# Antibody Fv variants against prefoldin subunit beta

The target, prefoldin subunit beta from Candidatus Bathyarchaeota: MAIEGCFVGEKVELPADFQEQLARLQQLQQTLQMIVAQKQQIEIELADMDKALEELGKLPEDAQVYKSVGAVLVRKDKASVIQDLTERKELLNVRMSVLSRQEERTREKLKEIQQQVQDRLRQLQPQPAGG

The starting Fv (chains numbered sequentially, with H: marking heavy, L: marking light and target residues unprefixed): VH: QVQLVQSGAEVKKPGSSVKVSCKASGYTDLPVYISWVRQAPGQGLEYLGIINLDNGNTNYNEKFKGRVTITADKSTSTAYMELSSLRSEDTAVYYCARSVSDDYGILVAFSVWGQGTMVTVSS VL: DVVMTQSPLSLPVTLGQPASISCRSSQSLENEYGVIPLYWFQQRPGQSPRRLIYEVSHLFSGVPDRFSGSGSGTDFTLKISRVEAEDVGVYYCMQAVGTPLTFGQGTKLEIK

Predicted structure:
Amino acid sequence: MAIEGCFVGEKVELPADFQEQLARLQQLQQTLQMIVAQKQQIEIELADMDKALEELGKLPEDAQVYKSVGAVLVRKDKASVIQDLTERKELLNVRMSVLSRQEERTREKLKEIQQQVQDRLRQLQPQPAGG
Amino acid sequence: QVQLVQSGAEVKKPGSSVKVSCKASGYTDLPVYISWVRQAPGQGLEYLGIINLDNGNTNYNEKFKGRVTITADKSTSTAYMELSSLRSEDTAVYYCARSVSDDYGILVAFSVWGQGTMVTVSS
Amino acid sequence: DVVMTQSPLSLPVTLGQPASISCRSSQSLENEYGVIPLYWFQQRPGQSPRRLIYEVSHLFSGVPDRFSGSGSGTDFTLKISRVEAEDVGVYYCMQAVGTPLTFGQGTKLEIK
């Protein structure tokens, strides 16, 4: 988001270390957005797998089904597909744990840098007249 | 229901070897691992080692290194565990257990267990 | 080796009452991915071990929701909210952070 302001007569230059703080803040925000997006995609995949497992449960025990392997459909027995989906679901749950841990750590770092930036901005504000 | 099916019970003399098989049924294109775990009568569980069924790579518990050999036949989806120089304390039920991973190194261990193979070492 | 210590080793419980099993590790079980590969298994009399819980608190498929897991660092707990007759057996924790994989000693759950 670009903020446009009208400044009369002065350029504002930020110290280099403060510019690094602002850049890190933006990078952490982007990292957090990517983590949240990945978690949302996994939630969608888990929901799709749950739906598939539910529909498979309605089929006879000797049913043959088709599983997509890349661009090809491969015929498989019901029990094999259920096991494959169950194992994939369990792997995605562990992946969700990885992402949740990364999200927690990123939010902690973001909270710290946000406080530092806020404190630095207060130091740059003019003091009130007459104190 | 997908299962791991192990070979039958064995009675062995001290100093000999035993080879136990573990056949994995069912299909997956996920990397599959087979681990071996034993349980002496009235005792807890003890890990022996693991094999990757796709590439044959193994890792062994150091306690058994030199006596245990784990192999796999990819065409039959069967893993084998061979224990040599048998002693009476090797009397145990030997289990295989299945694990799966993704390509990013996430592993869910021991999701399916075999029925166990009793190995008795006696003179 | 990572030592896994369970308590109690014997757990008599009245049917319908809760049960709690402790598992402690000799070192932190957090792996390089930031997860804790701590598992719980159940072994009913005369049977193979079967899966209950992976990564501290996730139930394996088909495990009743009266089972739950919790913990962090080196201290972990398996709980059964209401013990049923079918829950009789030995419960094992296991770590998969490092090799060799190691199990706790087992906790024998019995109905009083």

All structures and changes in binding described here are computed predictions, not measurements.

## The heavy-chain loops

Q: In trial 1, would you call H:D29F a gain or a loss for binding?

A: Seemingly neither; the prediction is a wash. In CDR-H1, H:D29 forms salt bridges with K67 and R88 but sits near the like charge of D84. Phenylalanine instead lies against K67 and V69. Elsewhere, H:L30 and L:V35 gain packing, while L:R51 loses its salt bridge to E90. New packing and less repulsion may offset the lost charge pairs. The starting Fv remains the working design.

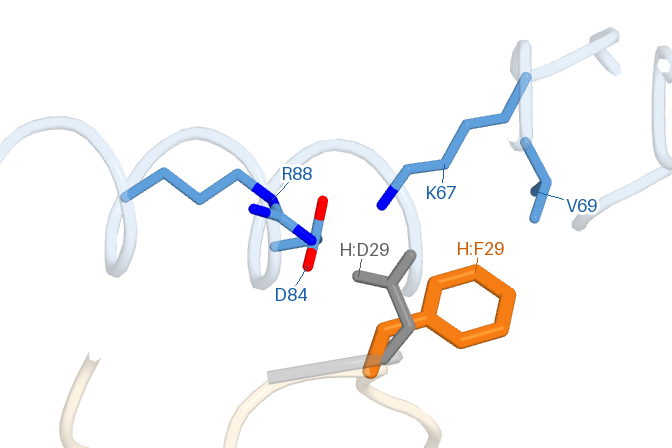
H:D29F beside K67, V69, D84 and R88, with the old side chain gray, the new one orange and target residues blue. Here and below, any dashes link polar atoms that lie close in one sampled model; the description keeps to bonds found in a majority of the models.

Q: Does H:L107P, in trial 2, strengthen the binder's hold on the target?

A: Yes, it is predicted to strengthen binding. Leucine and proline both only graze L91 from this CDR-H3 position, and neighboring H:I106 loses its packing on L91, so the contacts do not explain the gain. Proline restricts the backbone and might favor a useful loop shape. H:L107P joins the working design.

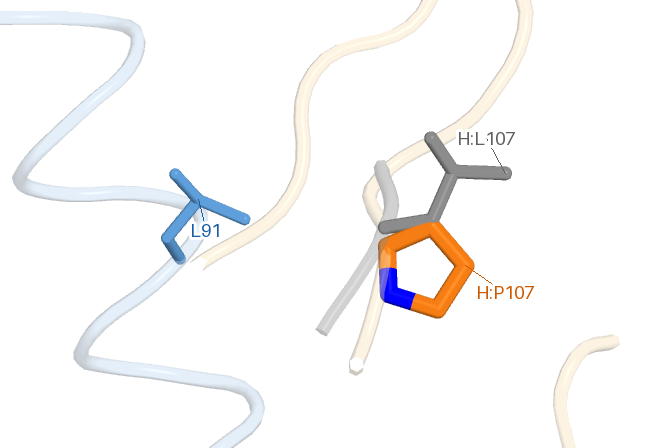
H:L107P with target residue L91.

Q: Trial 3 brings H:V100N. Is it worth making?

A: Probably not; binding is predicted to fall. H:V100, in CDR-H3, rests against E87 and L91. Asparagine keeps the L91 contact and hydrogen-bonds to E87, which H:L30 now also touches. Partly burying an amide means stripping water from it, and the new bond may not repay that cost beside a leucine. The valine stays.

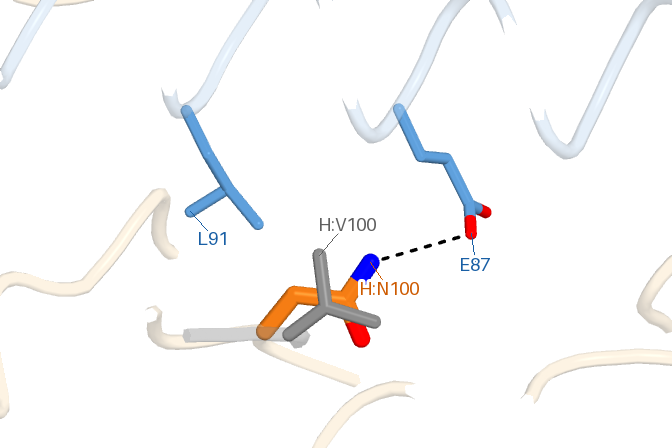
H:V100N with target residues E87 and L91.

Q: Which better describes H:D102E in trial 4: a stronger binder than the working design, or a weaker one?

A: A weaker one, as modelled. H:D102 in CDR-H3 only brushes L91 and R95, whereas the longer glutamate settles against L91. It gains no salt bridge, so it may be bringing an unpaired charge closer to a nonpolar surface. The aspartate is kept.

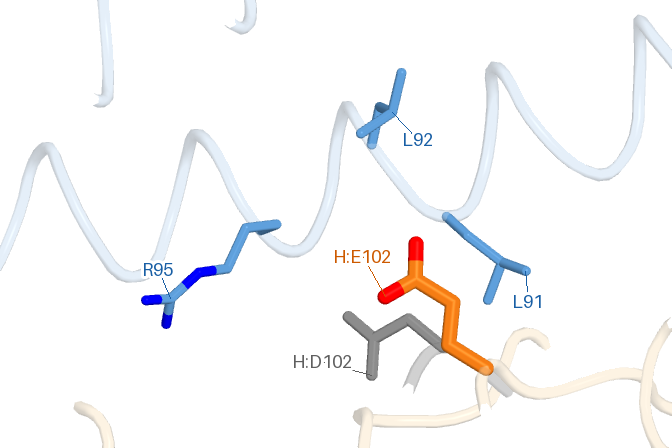
H:D102E with target residues L91, L92 and R95.

## The light chain along the target helix

Q: What is the binding verdict on L:G34E in trial 5?

A: Unfavorable: weaker binding is predicted. The CDR-L1 glycine scarcely reaches R101. Glutamate contacts V98 and Q102, forms a salt bridge with R105 and makes a backbone hydrogen bond to R101, while L:E55 also pairs with R101. However, L:E30 loses its salt bridge to R101, L:Y33 comes off V98 and L:V35 comes off S97. Disturbing the loop's existing fit may cost more than the new contacts return, and the glycine stays.

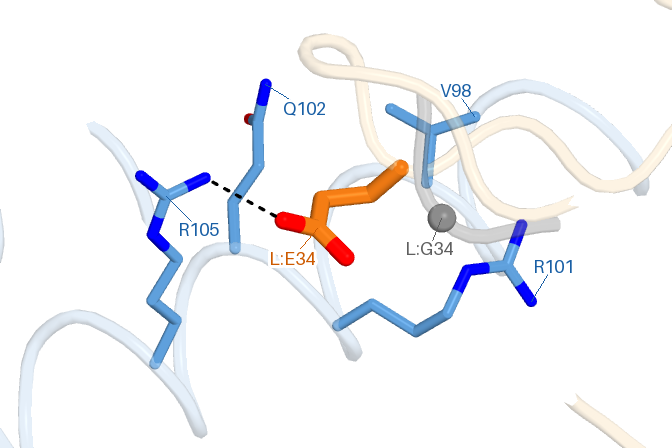
L:G34E with target residues V98, R101, Q102 and R105.

Q: How does H:D102T + L:S61F affect binding in trial 6?

A: Negatively, according to the prediction. Threonine at H:102 leans on L91, which aspartate only skims. In CDR-L2, phenylalanine trades the backbone hydrogen bond between L:S61 and E90 for packing on T86. H:V100 also loses L91, and L:V35 shifts from S97 to V94. These losses could explain the decline, but neither mutation can be blamed separately. Both are dropped.

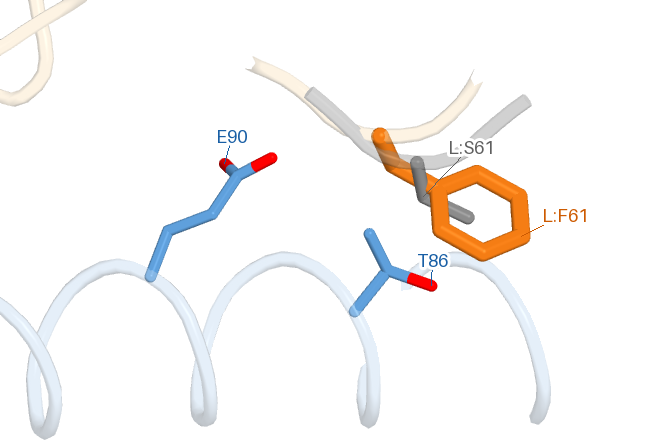
L:S61F with target residues T86 and E90.

Q: Would you judge L:Y33L + L:Y54R, in trial 7, a gain or a loss?

A: Seemingly a loss, and the predicted drop is large. Leucine at L:33 preserves the tyrosine's contact with V98. The framework residue L:Y54 lies across E90, N93 and V94 and hydrogen-bonds to N93; arginine retains only V94. A new hydrogen bond from H:S111 to E87 does not rescue the variant. Losing that broad aromatic contact is the likelier cause, though the pair does not isolate it. Neither mutation is kept.

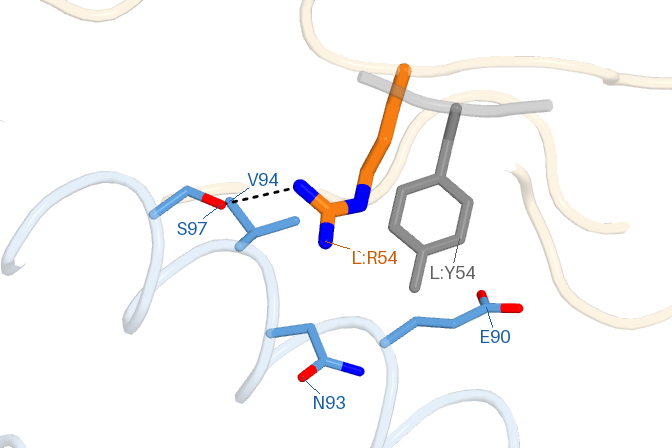
L:Y54R with target residues E90, N93, V94 and S97.

Q: Does L:E55R tighten the hold on the target in trial 8?

A: No, predicted binding gets far weaker. L:E55 in CDR-L2 hydrogen-bonds to S97. The arginine variant cannot be placed reliably, so its contacts are unknown. One possibility is that a long, positive side chain both forfeits that bond and is repelled by R101, a helical turn away. The glutamate stays.

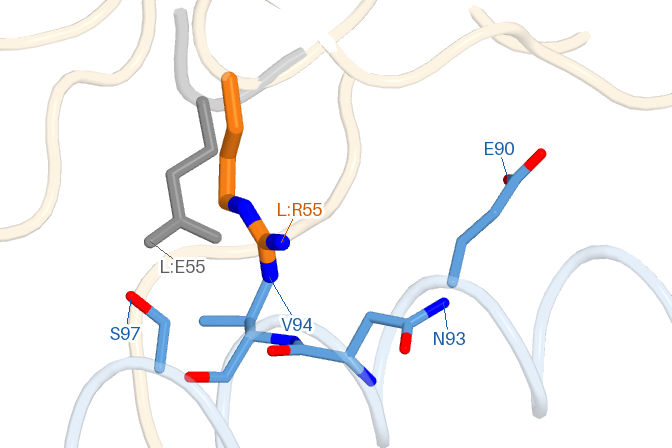
L:E55R with target residues E90, N93, V94 and S97.

## CDR-H2

Q: Trial 9 offers H:N55S. Is it worth it?

A: Not for binding; no real change is expected. Neither asparagine nor serine keeps a steady contact with the target, which probably explains the indifference. A backbone hydrogen bond appears between L:G34 and R101 without evident benefit. The working design is unchanged.

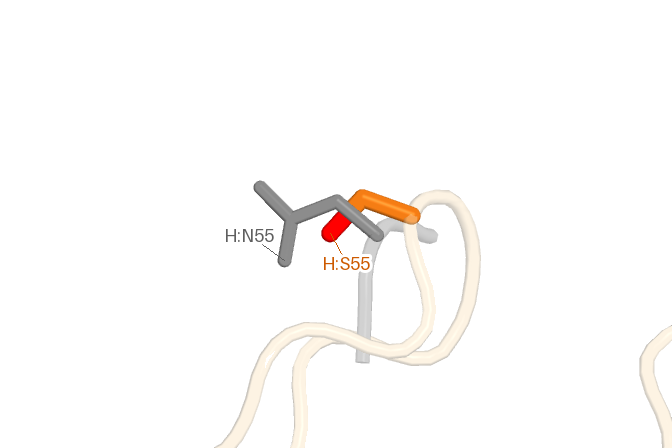
H:N55S, with no target residue close enough to draw.

## CDR-L2 and CDR-H3

Q: With L:F60S in trial 10, is the Fv a stronger or a weaker binder than the working design?

A: A stronger binder, by prediction. The CDR-L2 phenylalanine presses against E90, whereas serine hardly touches it. H:V108 and L:V35 now reach V94 and H:S111 hydrogen-bonds to E87, although L:V35 loses packing on S97 and L:Y54 on N93. Removing a bulky ring beside a charged residue may let both chains sit better on the helix. L:F60S joins H:L107P in the working design.

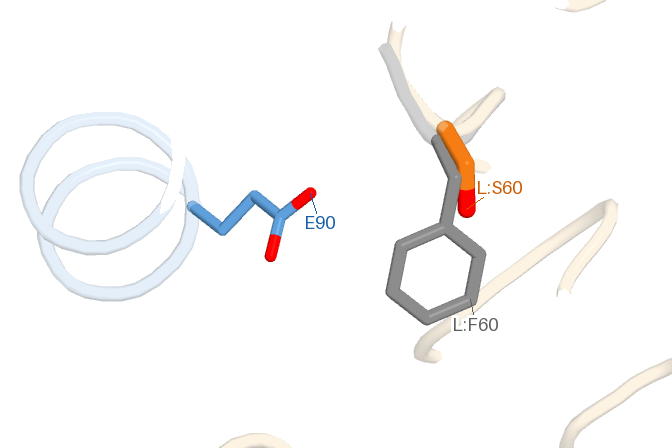
L:F60S with target residue E90.

Q: What is the verdict on H:I106T + L:H58N in trial 11?

A: Indifferent: no real change in computed binding. H:I106 lightly touches L91, V94 and V98, and threonine still grazes the first two. In CDR-L2, asparagine exchanges the histidine's packing on N93 for a hydrogen bond to S97. Elsewhere, R101 gains L:G34 and L:I36 as partners but loses L:E30. L:Y54 regains packing on N93, while H:V100 loses L91 and H:V108 loses V94. The exchanges seem to cancel, and neither mutation is kept.

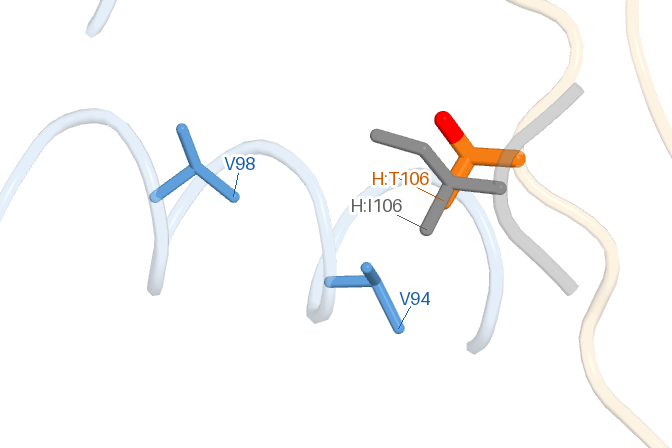
H:I106T with target residues V94 and V98.

Q: What is the effect of L:H58N alone, in trial 12?

A: Neutral, as predicted. Histidine rests on N93, while asparagine only just reaches it and here makes no bond to S97. That packing therefore appears to contribute little. The working design keeps histidine.

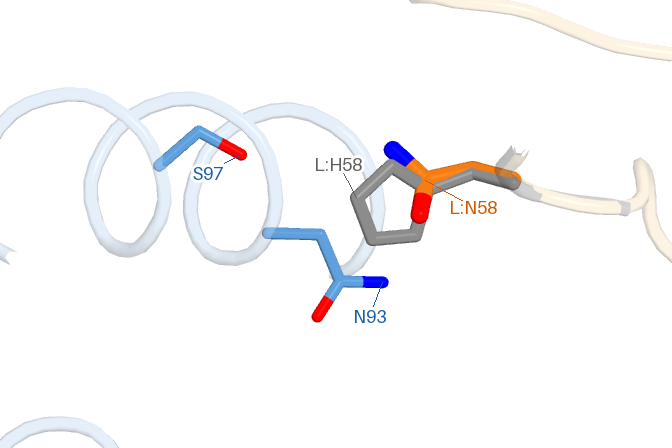
L:H58N with target residues N93 and S97.

Q: Is H:S111G + L:Y54R, in trial 13, a gain or a loss in your view?

A: Seemingly a large loss in predicted binding. Glycine removes the hydrogen bond from H:S111 in CDR-H3 to E87. Arginine at L:54 merely skims E90, N93 and V94, giving up the tyrosine's packing and hydrogen bond. Nearby, L:V35 and L:E55 lose V94 and L:H58 loses N93, while new contacts form with A79, V94 and S97. Both variants containing L:Y54R fall sharply, which suggests the tyrosine matters, although it is never replaced alone. The pair is dropped.

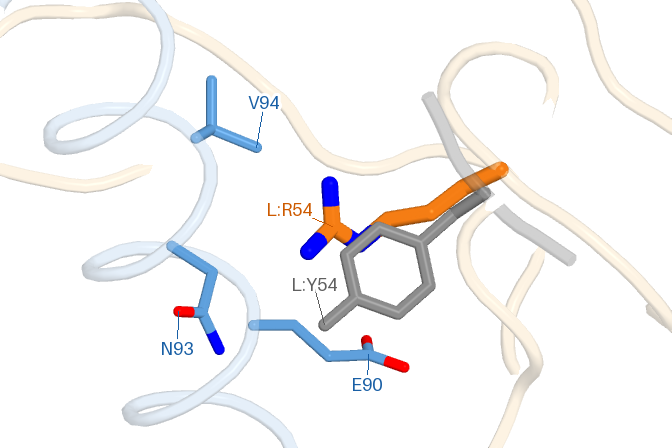
L:Y54R with target residues E90, N93 and V94.

Q: Does H:I106N + L:H58N strengthen binding in trial 14?

A: No, modelled binding stays roughly where it is. Of the isoleucine's faint contacts, asparagine at H:106 keeps only L91. L:N58 hydrogen-bonds to S97 in place of the packing on N93, and H:V108 slips off V94. Since L:H58N alone is neutral, H:106 seems to tolerate a polar side chain in this loosely packed setting. Neither mutation is carried forward.

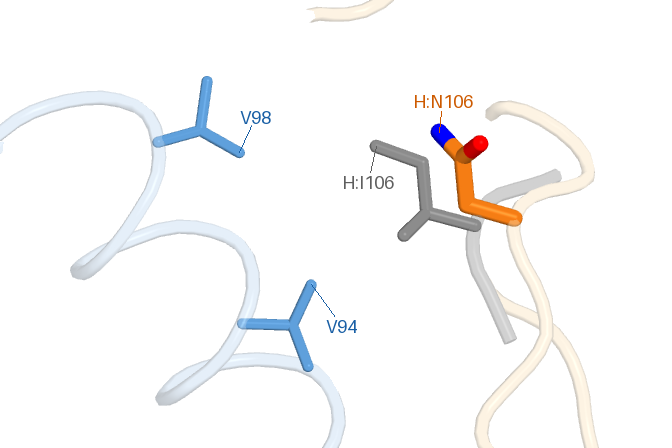
H:I106N with target residues V94 and V98.

## CDR-L1 and neighboring loops

Q: Trial 15 combines H:P107F + L:V35A. Is the pair worth it?

A: Probably, yes. A gain in binding is predicted. H:P107 grazes L91, and phenylalanine has no steady target contact. L:V35 packs against V94, while alanine only brushes V94, V98 and R101. The added packing comes from H:I106, which now lies against L91, V94 and R95, although H:V108 loses V94 and L:E30 loses its salt bridge to R101. The benefit may come from a repositioned CDR-H3, but cannot be assigned to either mutation. Both enter the working design.

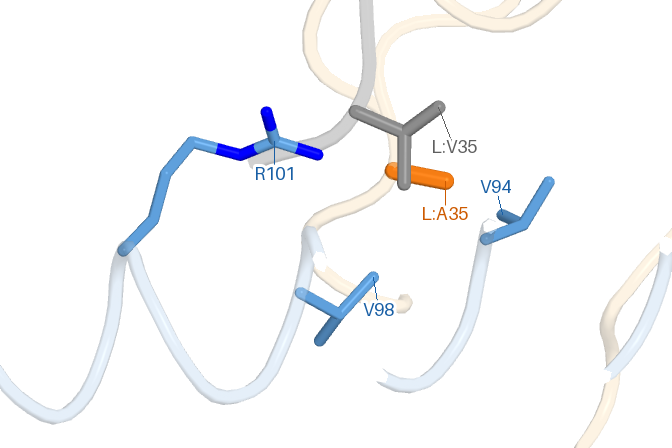
L:V35A with target residues V94, V98 and R101.

Q: Which describes L:I36Y + L:S61N in trial 16: stronger than the working design, or weaker?

A: Neither; it is expected to bind equivalently. Tyrosine at L:36 in CDR-L1 rests against R101 as isoleucine does, and asparagine at L:61 is as marginal to T86 as serine. The unchanged contacts fit the flat result, and neither mutation is adopted.

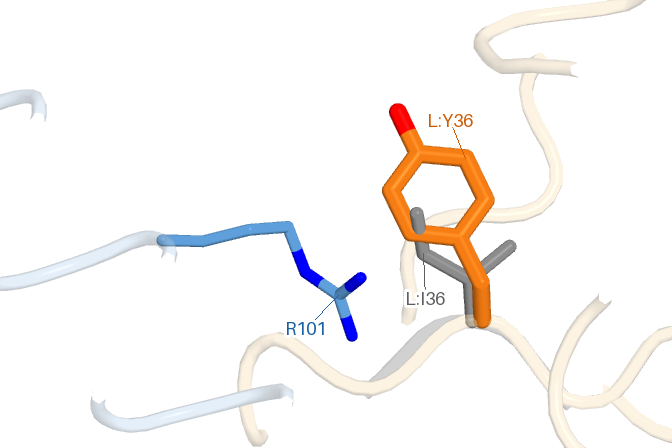
L:I36Y with target residue R101.

Q: What is the binding verdict on L:Y33N in trial 17?

A: Indifferent: no real change is predicted. In this working design, L:Y33 makes only glancing contact with V98, and asparagine does the same. The ring seems dispensable at this edge of CDR-L1, but replacing it brings no gain, so it stays.

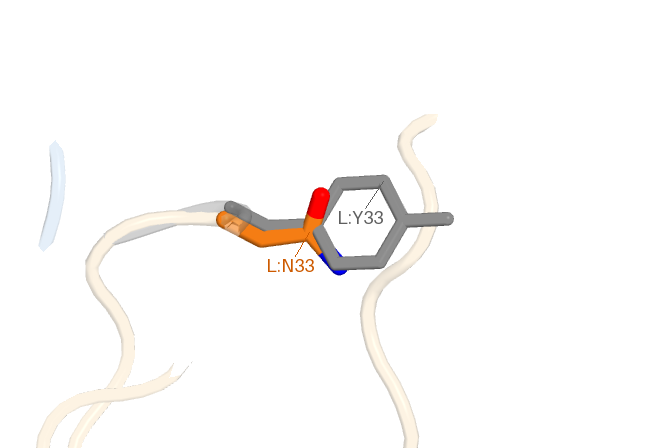
L:Y33N, with no target residue near enough to show.

## The whole interface

The best design overall comes from trial 15. It differs from the start by H:L107F + L:V35A + L:F60S and is predicted to bind far better, with a confidently modelled interface.

Its sequence: VH: QVQLVQSGAEVKKPGSSVKVSCKASGYTDLPVYISWVRQAPGQGLEYLGIINLDNGNTNYNEKFKGRVTITADKSTSTAYMELSSLRSEDTAVYYCARSVSDDYGIFVAFSVWGQGTMVTVSS VL: DVVMTQSPLSLPVTLGQPASISCRSSQSLENEYGAIPLYWFQQRPGQSPRRLIYEVSHLSSGVPDRFSGSGSGTDFTLKISRVEAEDVGVYYCMQAVGTPLTFGQGTKLEIK

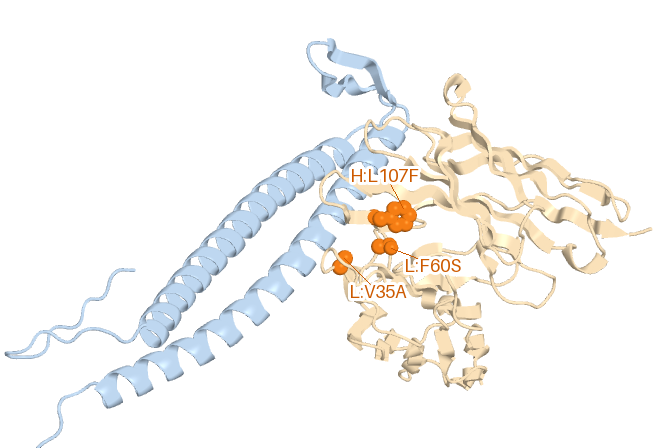
The final complex, with the target pale blue, the binder pale orange and side chains that differ from the start as orange spheres.

The predictions favor a binder that covers the helical patch around L91 and V94 with nonpolar side chains. H:L30, H:V100, H:I106 and H:V108 supply these, with valine preferred to asparagine at H:100 and more apparent tolerance at H:106 when it is loosely packed. Tyrosine appears to suit L:54, where it spans E90, N93 and V94 and hydrogen-bonds to N93.

Around that patch, the favored design matches charges: H:R98 with E87, L:R51 with E90, H:D29 with R88, L:E55 with R101 and L:E30 with R105. Of these, only L:55 and H:29 are varied. Charge reversal at L:55 is very costly, whereas H:29 accepts phenylalanine. Small residues are favored at L:34 and L:60, as is alanine at L:35 when paired with H:F107.

The predictions argue against arginine at L:55 and probably L:54, against glutamate at H:102 or L:34, and against H:D102T + L:S61F. They also favor judging a mutation by the whole interface, since a side chain can gain contacts while predicted binding falls, or shed them while it rises.